# A nanobody against ribosome-binding factor A

A tryptophan stands out in the site on ribosome-binding factor A from a Cloacimonadota bacterium, alongside a short strand and a helix rich in lysine and arginine. The binder is a nanobody, and every structure and binding outcome described here comes from computation, not experiment.

Target sequence: MSSIRIMRLQKELGRLFNAVINNKIRDPRLQWISFSAIKLSSDMQYAKVYFTFMNEKETPESLTKLLTRSSGVFKKEIATAKMMRIIPELTFIYDSVEEEAGKLDKIFAKIEKEKKDY

Starting nanobody: QVQLQESGGGLVQAGGSLRVSCAASGRTISNFNVAWFRQAPGKEREFLAAMYRSGGTEYGDSVRGRFTISRDYAKNSVDLQLDGLRPEDTAVYYCAALVDVDTEYLYTKELYWGQGTQVTVSS

Computed backbone of the complex, before any changes:
């Protein structure tokens, strides 16, 4: 069905985008980014590109700006691979799901530590 | 799936040298961005060095000129040569690799950590 085809396309875009980081971008600030999900609009004209990162010297805001400025490289690779008839506009979104889960773990650890005096 | 194992730690006198290794099993480590970190008790984890897939390297300011990161293709490892060691270099040394994960519905990268190797520098 079309939903299965969309999920496969989103996976393949994820593979392509991670390969772009690996092979086409020299900026060391971007070398620790991982694209965790790509969500296409129903008409495939827009893509939300979710990312995580581990470089402690950077912020979600700075990396979002840098990725946005690099949109052309990603769109060019989609076109070169002939993956889509229409090349979507890209919005890069910091994926805070793991950070939110980590915050909850830290809150629980802090509560237990306050009982023990860490 | 990949497993990372550090080795080469130990006790050394100040001014001495050690070579710590991060060996991978299951996957070829040169296909990943790899970094070395250290953590002493009660301190935040500190970045030491990185080896990128491209062969490019990066060093933390506190260790620039003293530590050297390299690959050993035969051992399937990323090594960190620790020279001019000081008592303040005492810590557990960890490696981490950004490893691609390919599932039925998602291709992404996840950070994998080794268990660490202790380096102790006596004065």
């Amino acid at each position: 069905m079309s939903s299965i085809r969309i999920m496969r396309l989103q996976k393949e875009l994820g593979r392509l985008f991670n390969a772009v980081i690996n092979n086409k971008i020299r900026d060391p600030r971007l070398q620790w980014i991982s694209f965790s999900a790509i969500k296409l609009s129903s008409d495939m004209q827009y893509a939300k590109v979710y990312f995580t990162f581990m470089n402690e010297k950077e912020t979600p805001e700075s990396l979002t700006k840098l990725l946005t400025r690099s949109s052309g490289v990603f769109k060019k690779e989609i076109a070169t691979a002939k993956m889509m008839r229409i090349i979507p506009e890209l919005t890069f979104i910091y994926d805070s799901v793991e950070e939110e889960a980590g915050k909850l773990d830290k809150i629980f650890a802090k509560i237990e530590k306050e009982k023990k005096d860490y | 799936q990949v497993q990372l194992q550090e080795s080469g730690g130990g006790l050394v006198q100040a001014g001495g040298s050690l070579r710590v290794s991060c060996a991978a099993s299951g996957r070829t480590i040169s296909n990943f961005n790899v970094a070395w970190f250290r953590q002493a008790p009660g301190k935040e984890r500190e970045f030491l060095a990185a080896m990128y897939r491209s062969g490019g390297t990066e060093y933390g300011d506190s260790v620039r000129g003293r530590f050297t990161i390299s690959r050993d293709y035969a051992k399937n490892s990323v090594d960190l040569q620790l020279d001019g060691l000081r008592p303040e270099d005492t810590a557990v040394y960890y490696c981490a690799a950004l490893v691609d994960v390919d599932t039925e519905y998602l291709y992404t990268k996840e950070l994998y950590w080794g268990q660490g190797t202790q380096v102790t520098v006596s004065s």

Residues are numbered sequentially along each chain, not by an antibody scheme. Edits are always in the binder, and each mutant is compared with the parent sequence, the best design up to that point.

## The CDR2 loop

In CDR2, R53 rests against the target's N22, while E58 grazes its P28 and K57. Is R53F + E58M predicted to bind more weakly than the parent sequence, or more strongly?

Result: Much more weakly. The mutant has no reliable modelled placement on the target. Two charged side chains become hydrophobic at once, so neither edit can be singled out.

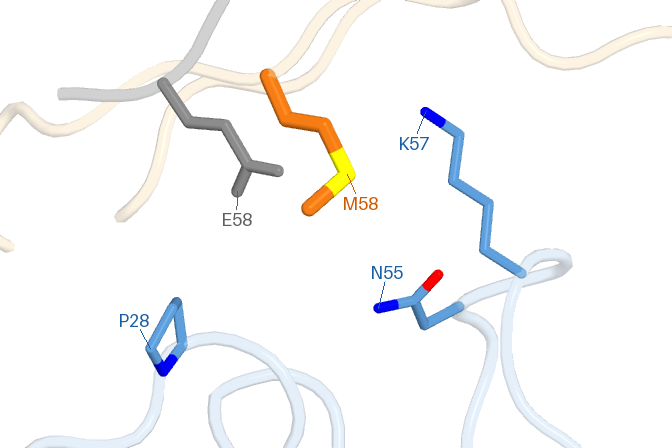
E58M near target P28, N55 and K57, with the old side chain gray, the new one orange and target residues blue. Throughout, dashed lines are the polar contacts of just the one model drawn; the discussion ignores those that don't recur across predictions.

The binder's Y52 lies against the target's Q31 and W32. Is Y52R good or bad for predicted binding?

Result: Very bad, with no dependable binding arrangement. A flexible, charged arginine probably cannot replace the broad surface of the tyrosine ring.

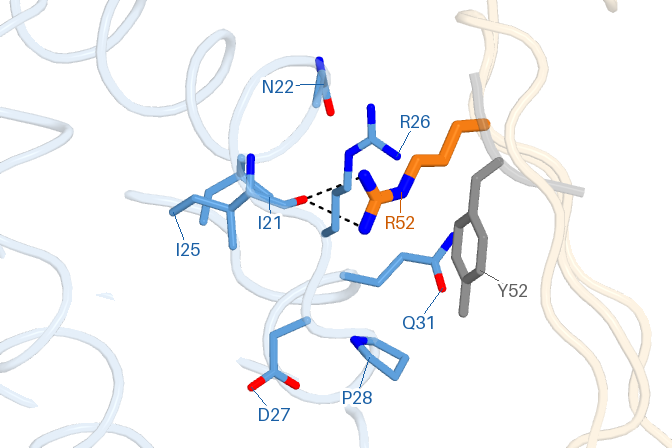
Y52R near target N22, P28 and Q31.

## The basic helix, the strand and their surroundings

N33 in CDR1 hydrogen-bonds to the backbone of target Q31 and touches target W32. Y107 in CDR3 lies across the target's K11, R15 and N18. May I ask whether N33Y + Y107E is bad news for predicted binding?

Result: Yes, very bad news, and the placement becomes uncertain. Glutamate might seem suited to a basic helix, but it gives up a ring, and the added bulk at 33 could equally be responsible.

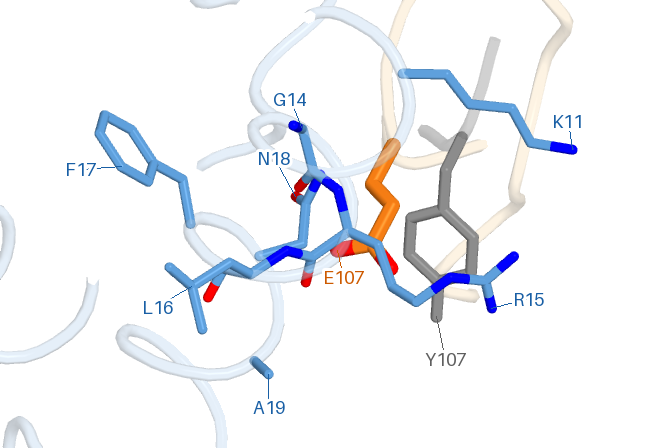
Y107E, overlaid on the earlier pose, near target K11, R15 and N18.

Next to Y107 and its helix contacts, the binder's L106 only brushes target K11 and S36. Is L106R + Y107F predicted to make the binder stickier?

Result: No, likely far less sticky, with no convincing complex. A new positive charge near target K11 may be unwelcome, or the tyrosine hydroxyl may matter; the pair cannot tell us which.

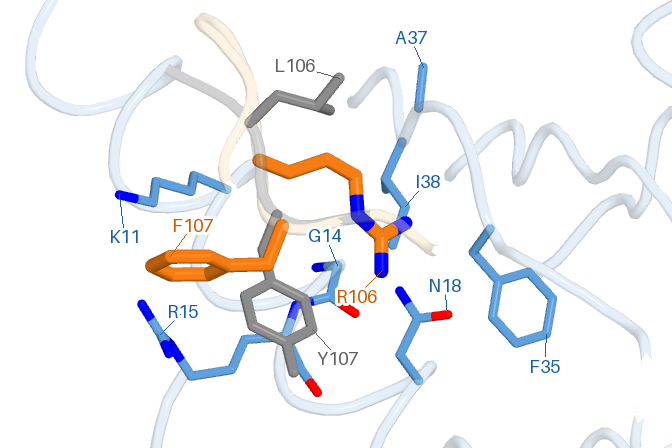
L106R + Y107F, overlaid on the earlier pose, near target K11, R15, N18 and F35.

T108 in CDR3 hydrogen-bonds to target S34 and the backbone of target F35. Where does T108D land relative to the parent sequence in predicted binding?

Result: Far below it, without a trustworthy placement. Aspartate cannot donate a hydrogen bond as threonine does, and its charge is probably costly to bury against the strand.

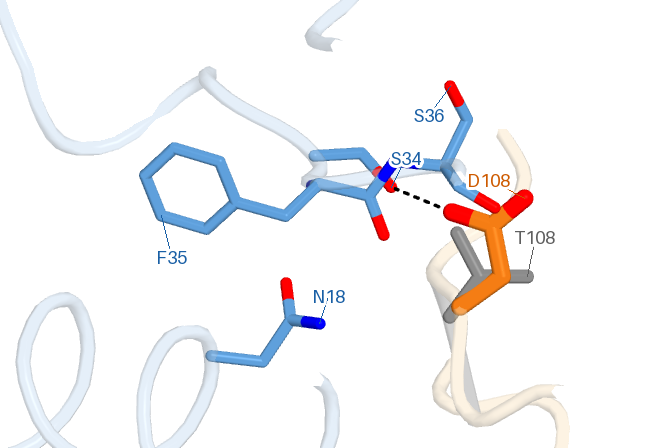
T108D near target S34, F35 and S36.

Back in CDR2, Y52 covers target Q31 and W32. Would Y52M be expected to bind more weakly or more strongly?

Result: Much more weakly, and no clear complex emerges. Since neither hydrophobic methionine nor charged arginine substitutes, the tyrosine's flat shape, perhaps with its hydroxyl, seems to matter.

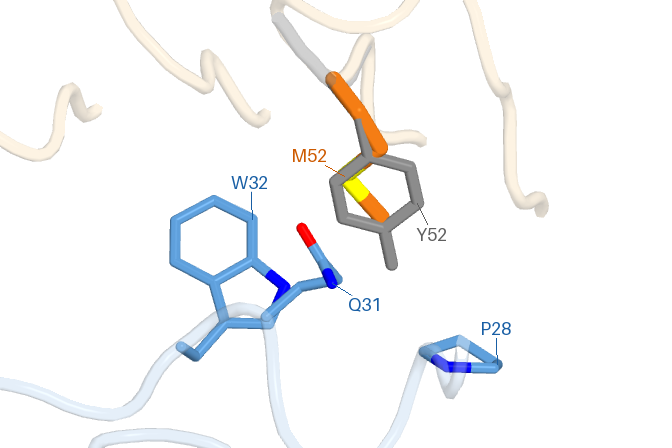
Y52M, overlaid on the earlier pose, near target P28, Q31 and W32.

K109 in CDR3 leans on target N18, hydrogen-bonds to target N22 and bonds through its backbone to target S34. Is K109F good or bad for predicted binding?

Result: Very bad; the binder's position is left in doubt. Phenylalanine has no side-chain donor for N22, and its rigid ring may fit poorly between helix and strand.

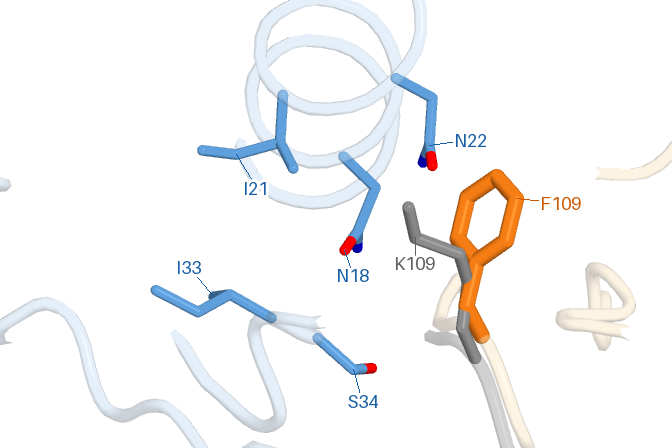
K109F near target N18, N22 and S34.

## Around the target's N22, W32 and M54

The binder's R53 rests on target N22. Is R53S bad news for predicted binding?

Result: No, it is good news, and this mutant becomes the parent sequence. Serine makes only faint contact with N22, so new contacts do not explain the gain. Shedding a long, positively charged side chain may be what helps.

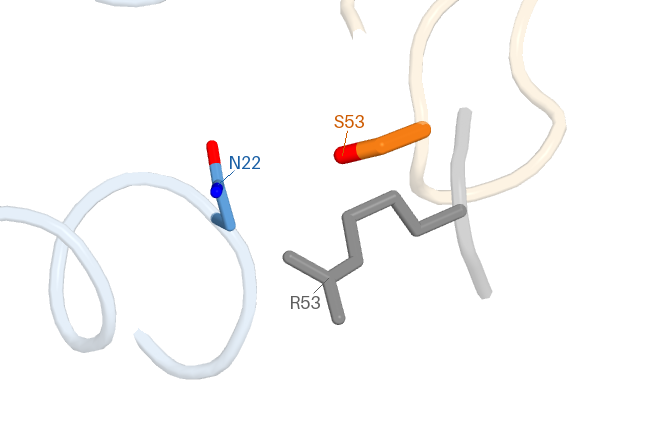
R53S beside target N22.

L111 in CDR3 touches target M54. Is L111F predicted to make the binder stickier?

Result: No, likely about the same, so the edit is not kept. The ring reaches the target's W32, F53 and M54, and binder F37 and W113 also meet M54. More contacts do not necessarily make a better design.

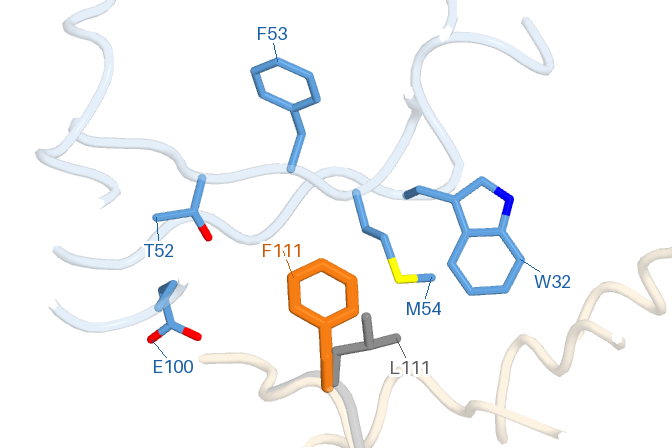
L111F, with the old binder overlaid on the new pose, near target W32, F53 and M54.

The binder's N33 holds the backbone of target Q31 and touches target W32. Where does N33R land in predicted binding?

Result: Far below the parent sequence, with no credible placement. A short amide probably suits this close approach to the backbone better than a long side chain, which also fits the earlier mutant containing N33Y.

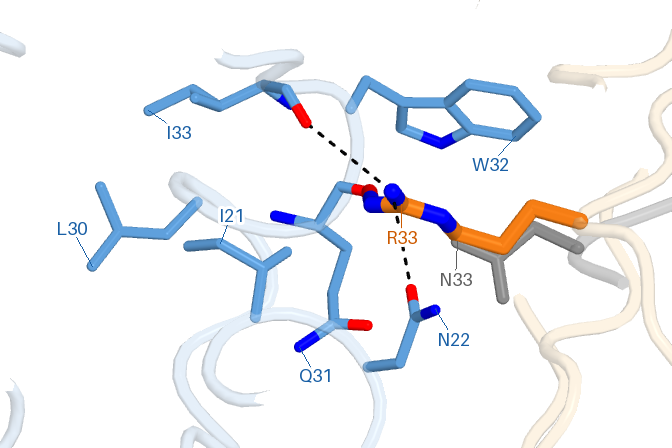
N33R near target Q31, W32 and I33.

A35 in CDR1 touches target W32, and L111 in CDR3 touches target M54. Would A35V + L111W be expected to bind more weakly or more strongly?

Result: Much more weakly, and the arrangement is unresolved. Two enlarged side chains may crowd the same patch, but neither is tested alone.

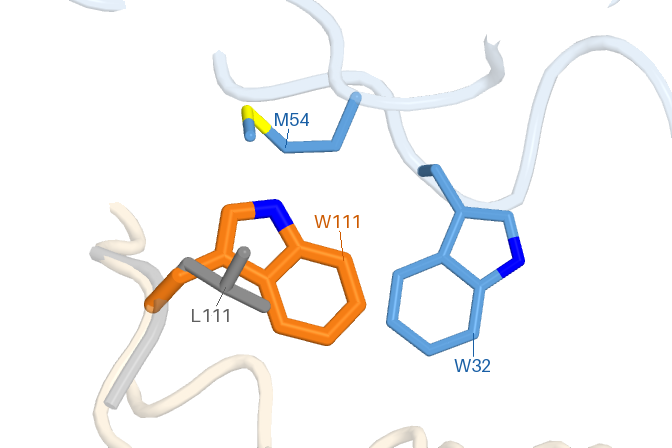
L111W, overlaid on the earlier pose, near target W32 and M54.

L98 in CDR3 also sits against target W32. Is L98W good or bad for predicted binding?

Result: Very bad, with no reliable complex. The larger ring may displace W32 or disturb the base of the binder's loop.

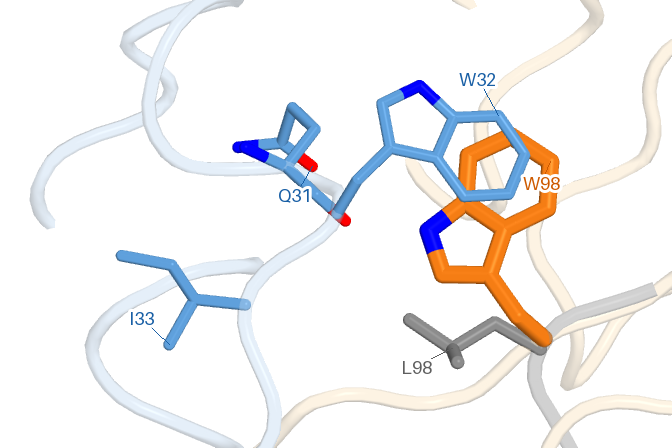
L98W, overlaid on the earlier pose, near target Q31, W32 and I33.

## CDR3 along the helix

The binder's Y107 spans target K11, R15 and N18. May I ask whether Y107G is bad news for predicted binding?

Result: Yes, very bad news, and the placement is uncertain. Glycine removes the ring that covers the long stems of K11 and R15, and it may also loosen the loop.

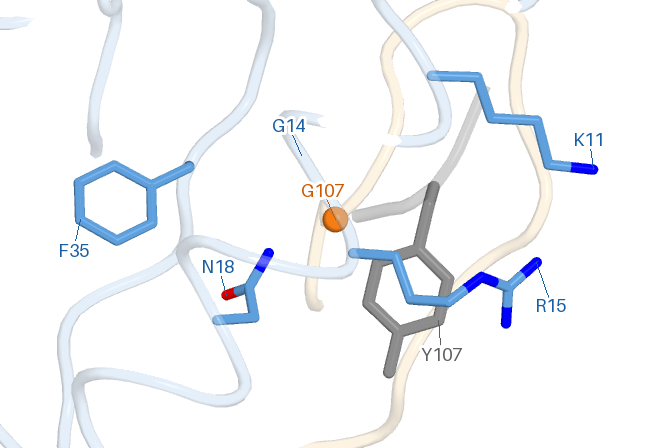
Y107G, overlaid on the earlier pose, near target K11, G14, R15 and N18.

The binder's S53 skims target N22, and its Y105 touches target M7. Is S53V + Y105F predicted to make the binder stickier?

Result: Yes, likely stickier, and both edits enter the parent sequence. V53 settles against N22, F105 contacts the target's I4, M7 and R8, and binder E104 gains a salt bridge to R8. A compact side chain at 53 and a less polar ring at 105 both plausibly help, but the credit cannot be divided.

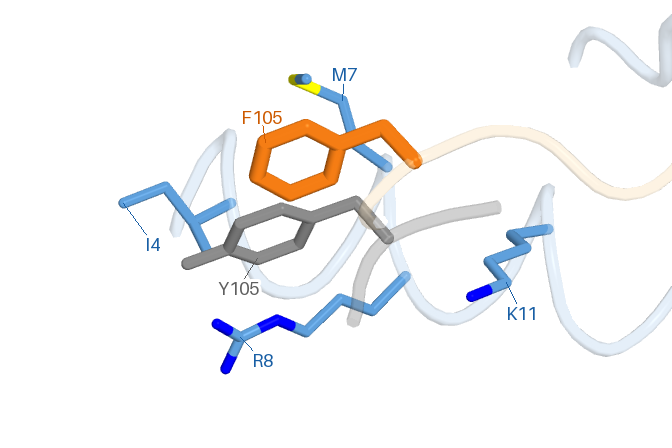
Y105F near target I4, M7, R8 and K11.

Y107 still lies over target K11, R15 and N18. Where does Y107R land in predicted binding?

Result: Far below the parent sequence, without a dependable placement. The edit removes the ring and brings positive charge to an already positive surface, probably a poor trade on both counts.

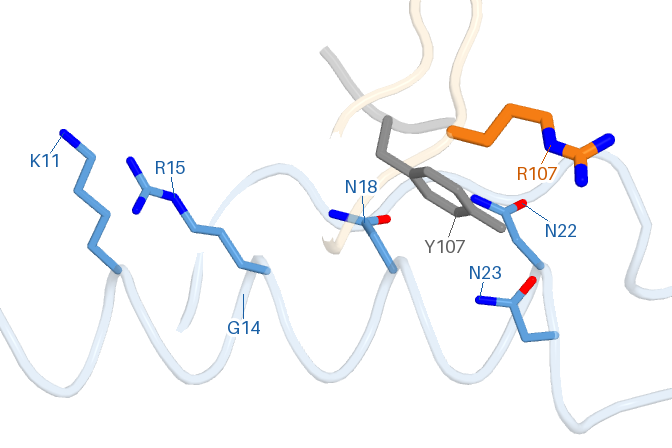
Y107R near target K11, R15 and N18.

## The tryptophan patch and the helix face

The binder's A35 offers only a methyl group to target W32. Would A35W be expected to bind more weakly or more strongly?

Result: More strongly, and it joins the parent sequence. The binder shifts, and its W35 contacts the target's Q31, W32 and M54. Framework F37 now meets W32 and M54, and binder N33 gains a hydrogen bond to Q31, while binder N33, Y52 and L98 stop packing against W32.

The large ring seems to build a new hydrophobic cluster. The earlier result with A35V + L111W therefore does not mean that position 35 must stay small.

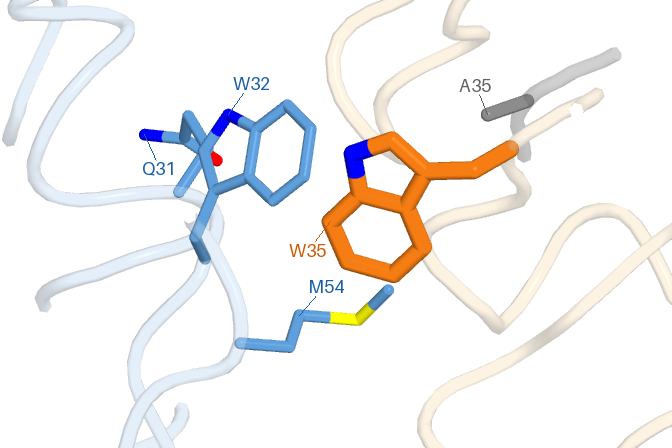
A35W near target Q31, W32 and M54.

In the shifted complex, Y107 covers the target's K11, G14, R15 and N18. Is Y107R good or bad for predicted binding in this setting?

Result: Very bad. Arginine touches target R15, putting like charges close together. Binder E104 loses its salt bridge to target R8, and binder F105 loses target I4 and R8. Repulsion plausibly unsettles this stretch of CDR3, on top of the loss of the tyrosine.

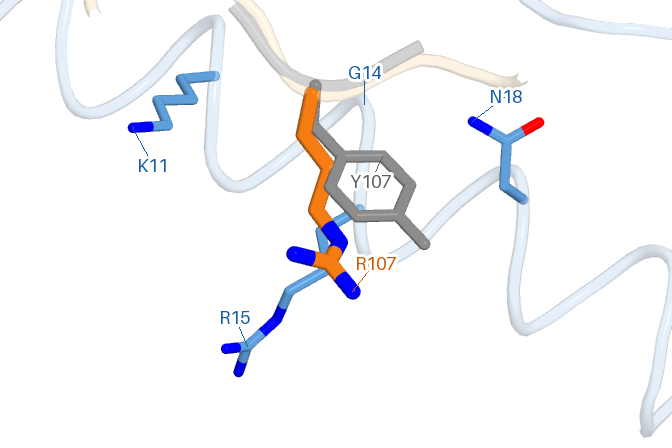
Y107R near target K11, G14, R15 and N18.

E58 in CDR2 now makes only glancing contact with target P28 and W32. Is E58V bad news for predicted binding?

Result: Yes, very bad news, with no trustworthy placement. Such light contacts do not explain the loss. It does suggest that E58M could have contributed to the drop seen with R53F + E58M.

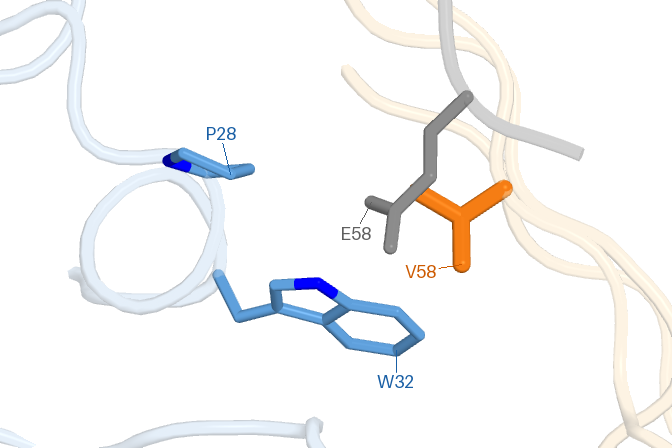
E58V near target P28 and W32.

## What this target wants

The best design carries A35W + R53V + Y105F, with position 53 reached by way of serine. It is predicted to bind far better than the starting nanobody, and its interface is modelled with confidence.

Final nanobody: QVQLQESGGGLVQAGGSLRVSCAASGRTISNFNVWWFRQAPGKEREFLAAMYVSGGTEYGDSVRGRFTISRDYAKNSVDLQLDGLRPEDTAVYYCAALVDVDTEFLYTKELYWGQGTQVTVSS

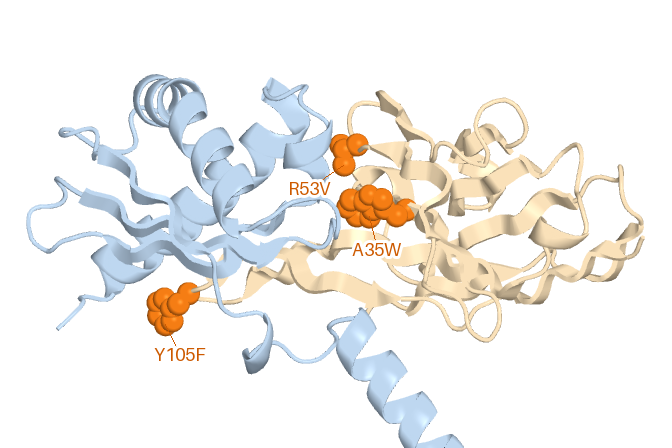
The final complex, with the target pale blue, the binder pale orange and the side chains that differ from the start as orange spheres.

Around the target's W32 and M54, the predictions favor a hydrophobic cluster of binder W35, F37, F47 and L111, with phenylalanine tolerated at 111. At its edge they favor a short amide at 33, bonding to target Q31, and tyrosine at 52, which in the final model touches target P28 and Q31 and hydrogen-bonds to W32.

Along the basic helix, the favored design combines rings with acids. Binder Y107 covers the stretch from target K11 to N18, and binder F105 meets target I4, M7 and R8. Binder D102 pairs with target K11 and R15, and binder E104 with target R8, though neither acid is tested by an edit.

Between helix and strand, the predictions favor keeping binder T108, bonded to the backbone of target F35, and binder K109, bonded to target N22 and S34. Position 53 does best with a small, uncharged side chain facing N22.

The predictions argue against arginine at 33, 52 or 107, aspartate at 108, and bulky rings at 98 or 109. They also favor leaving Y107 and E58 in place, since every mutant that replaces either fares far worse, even though E58 hardly meets the target.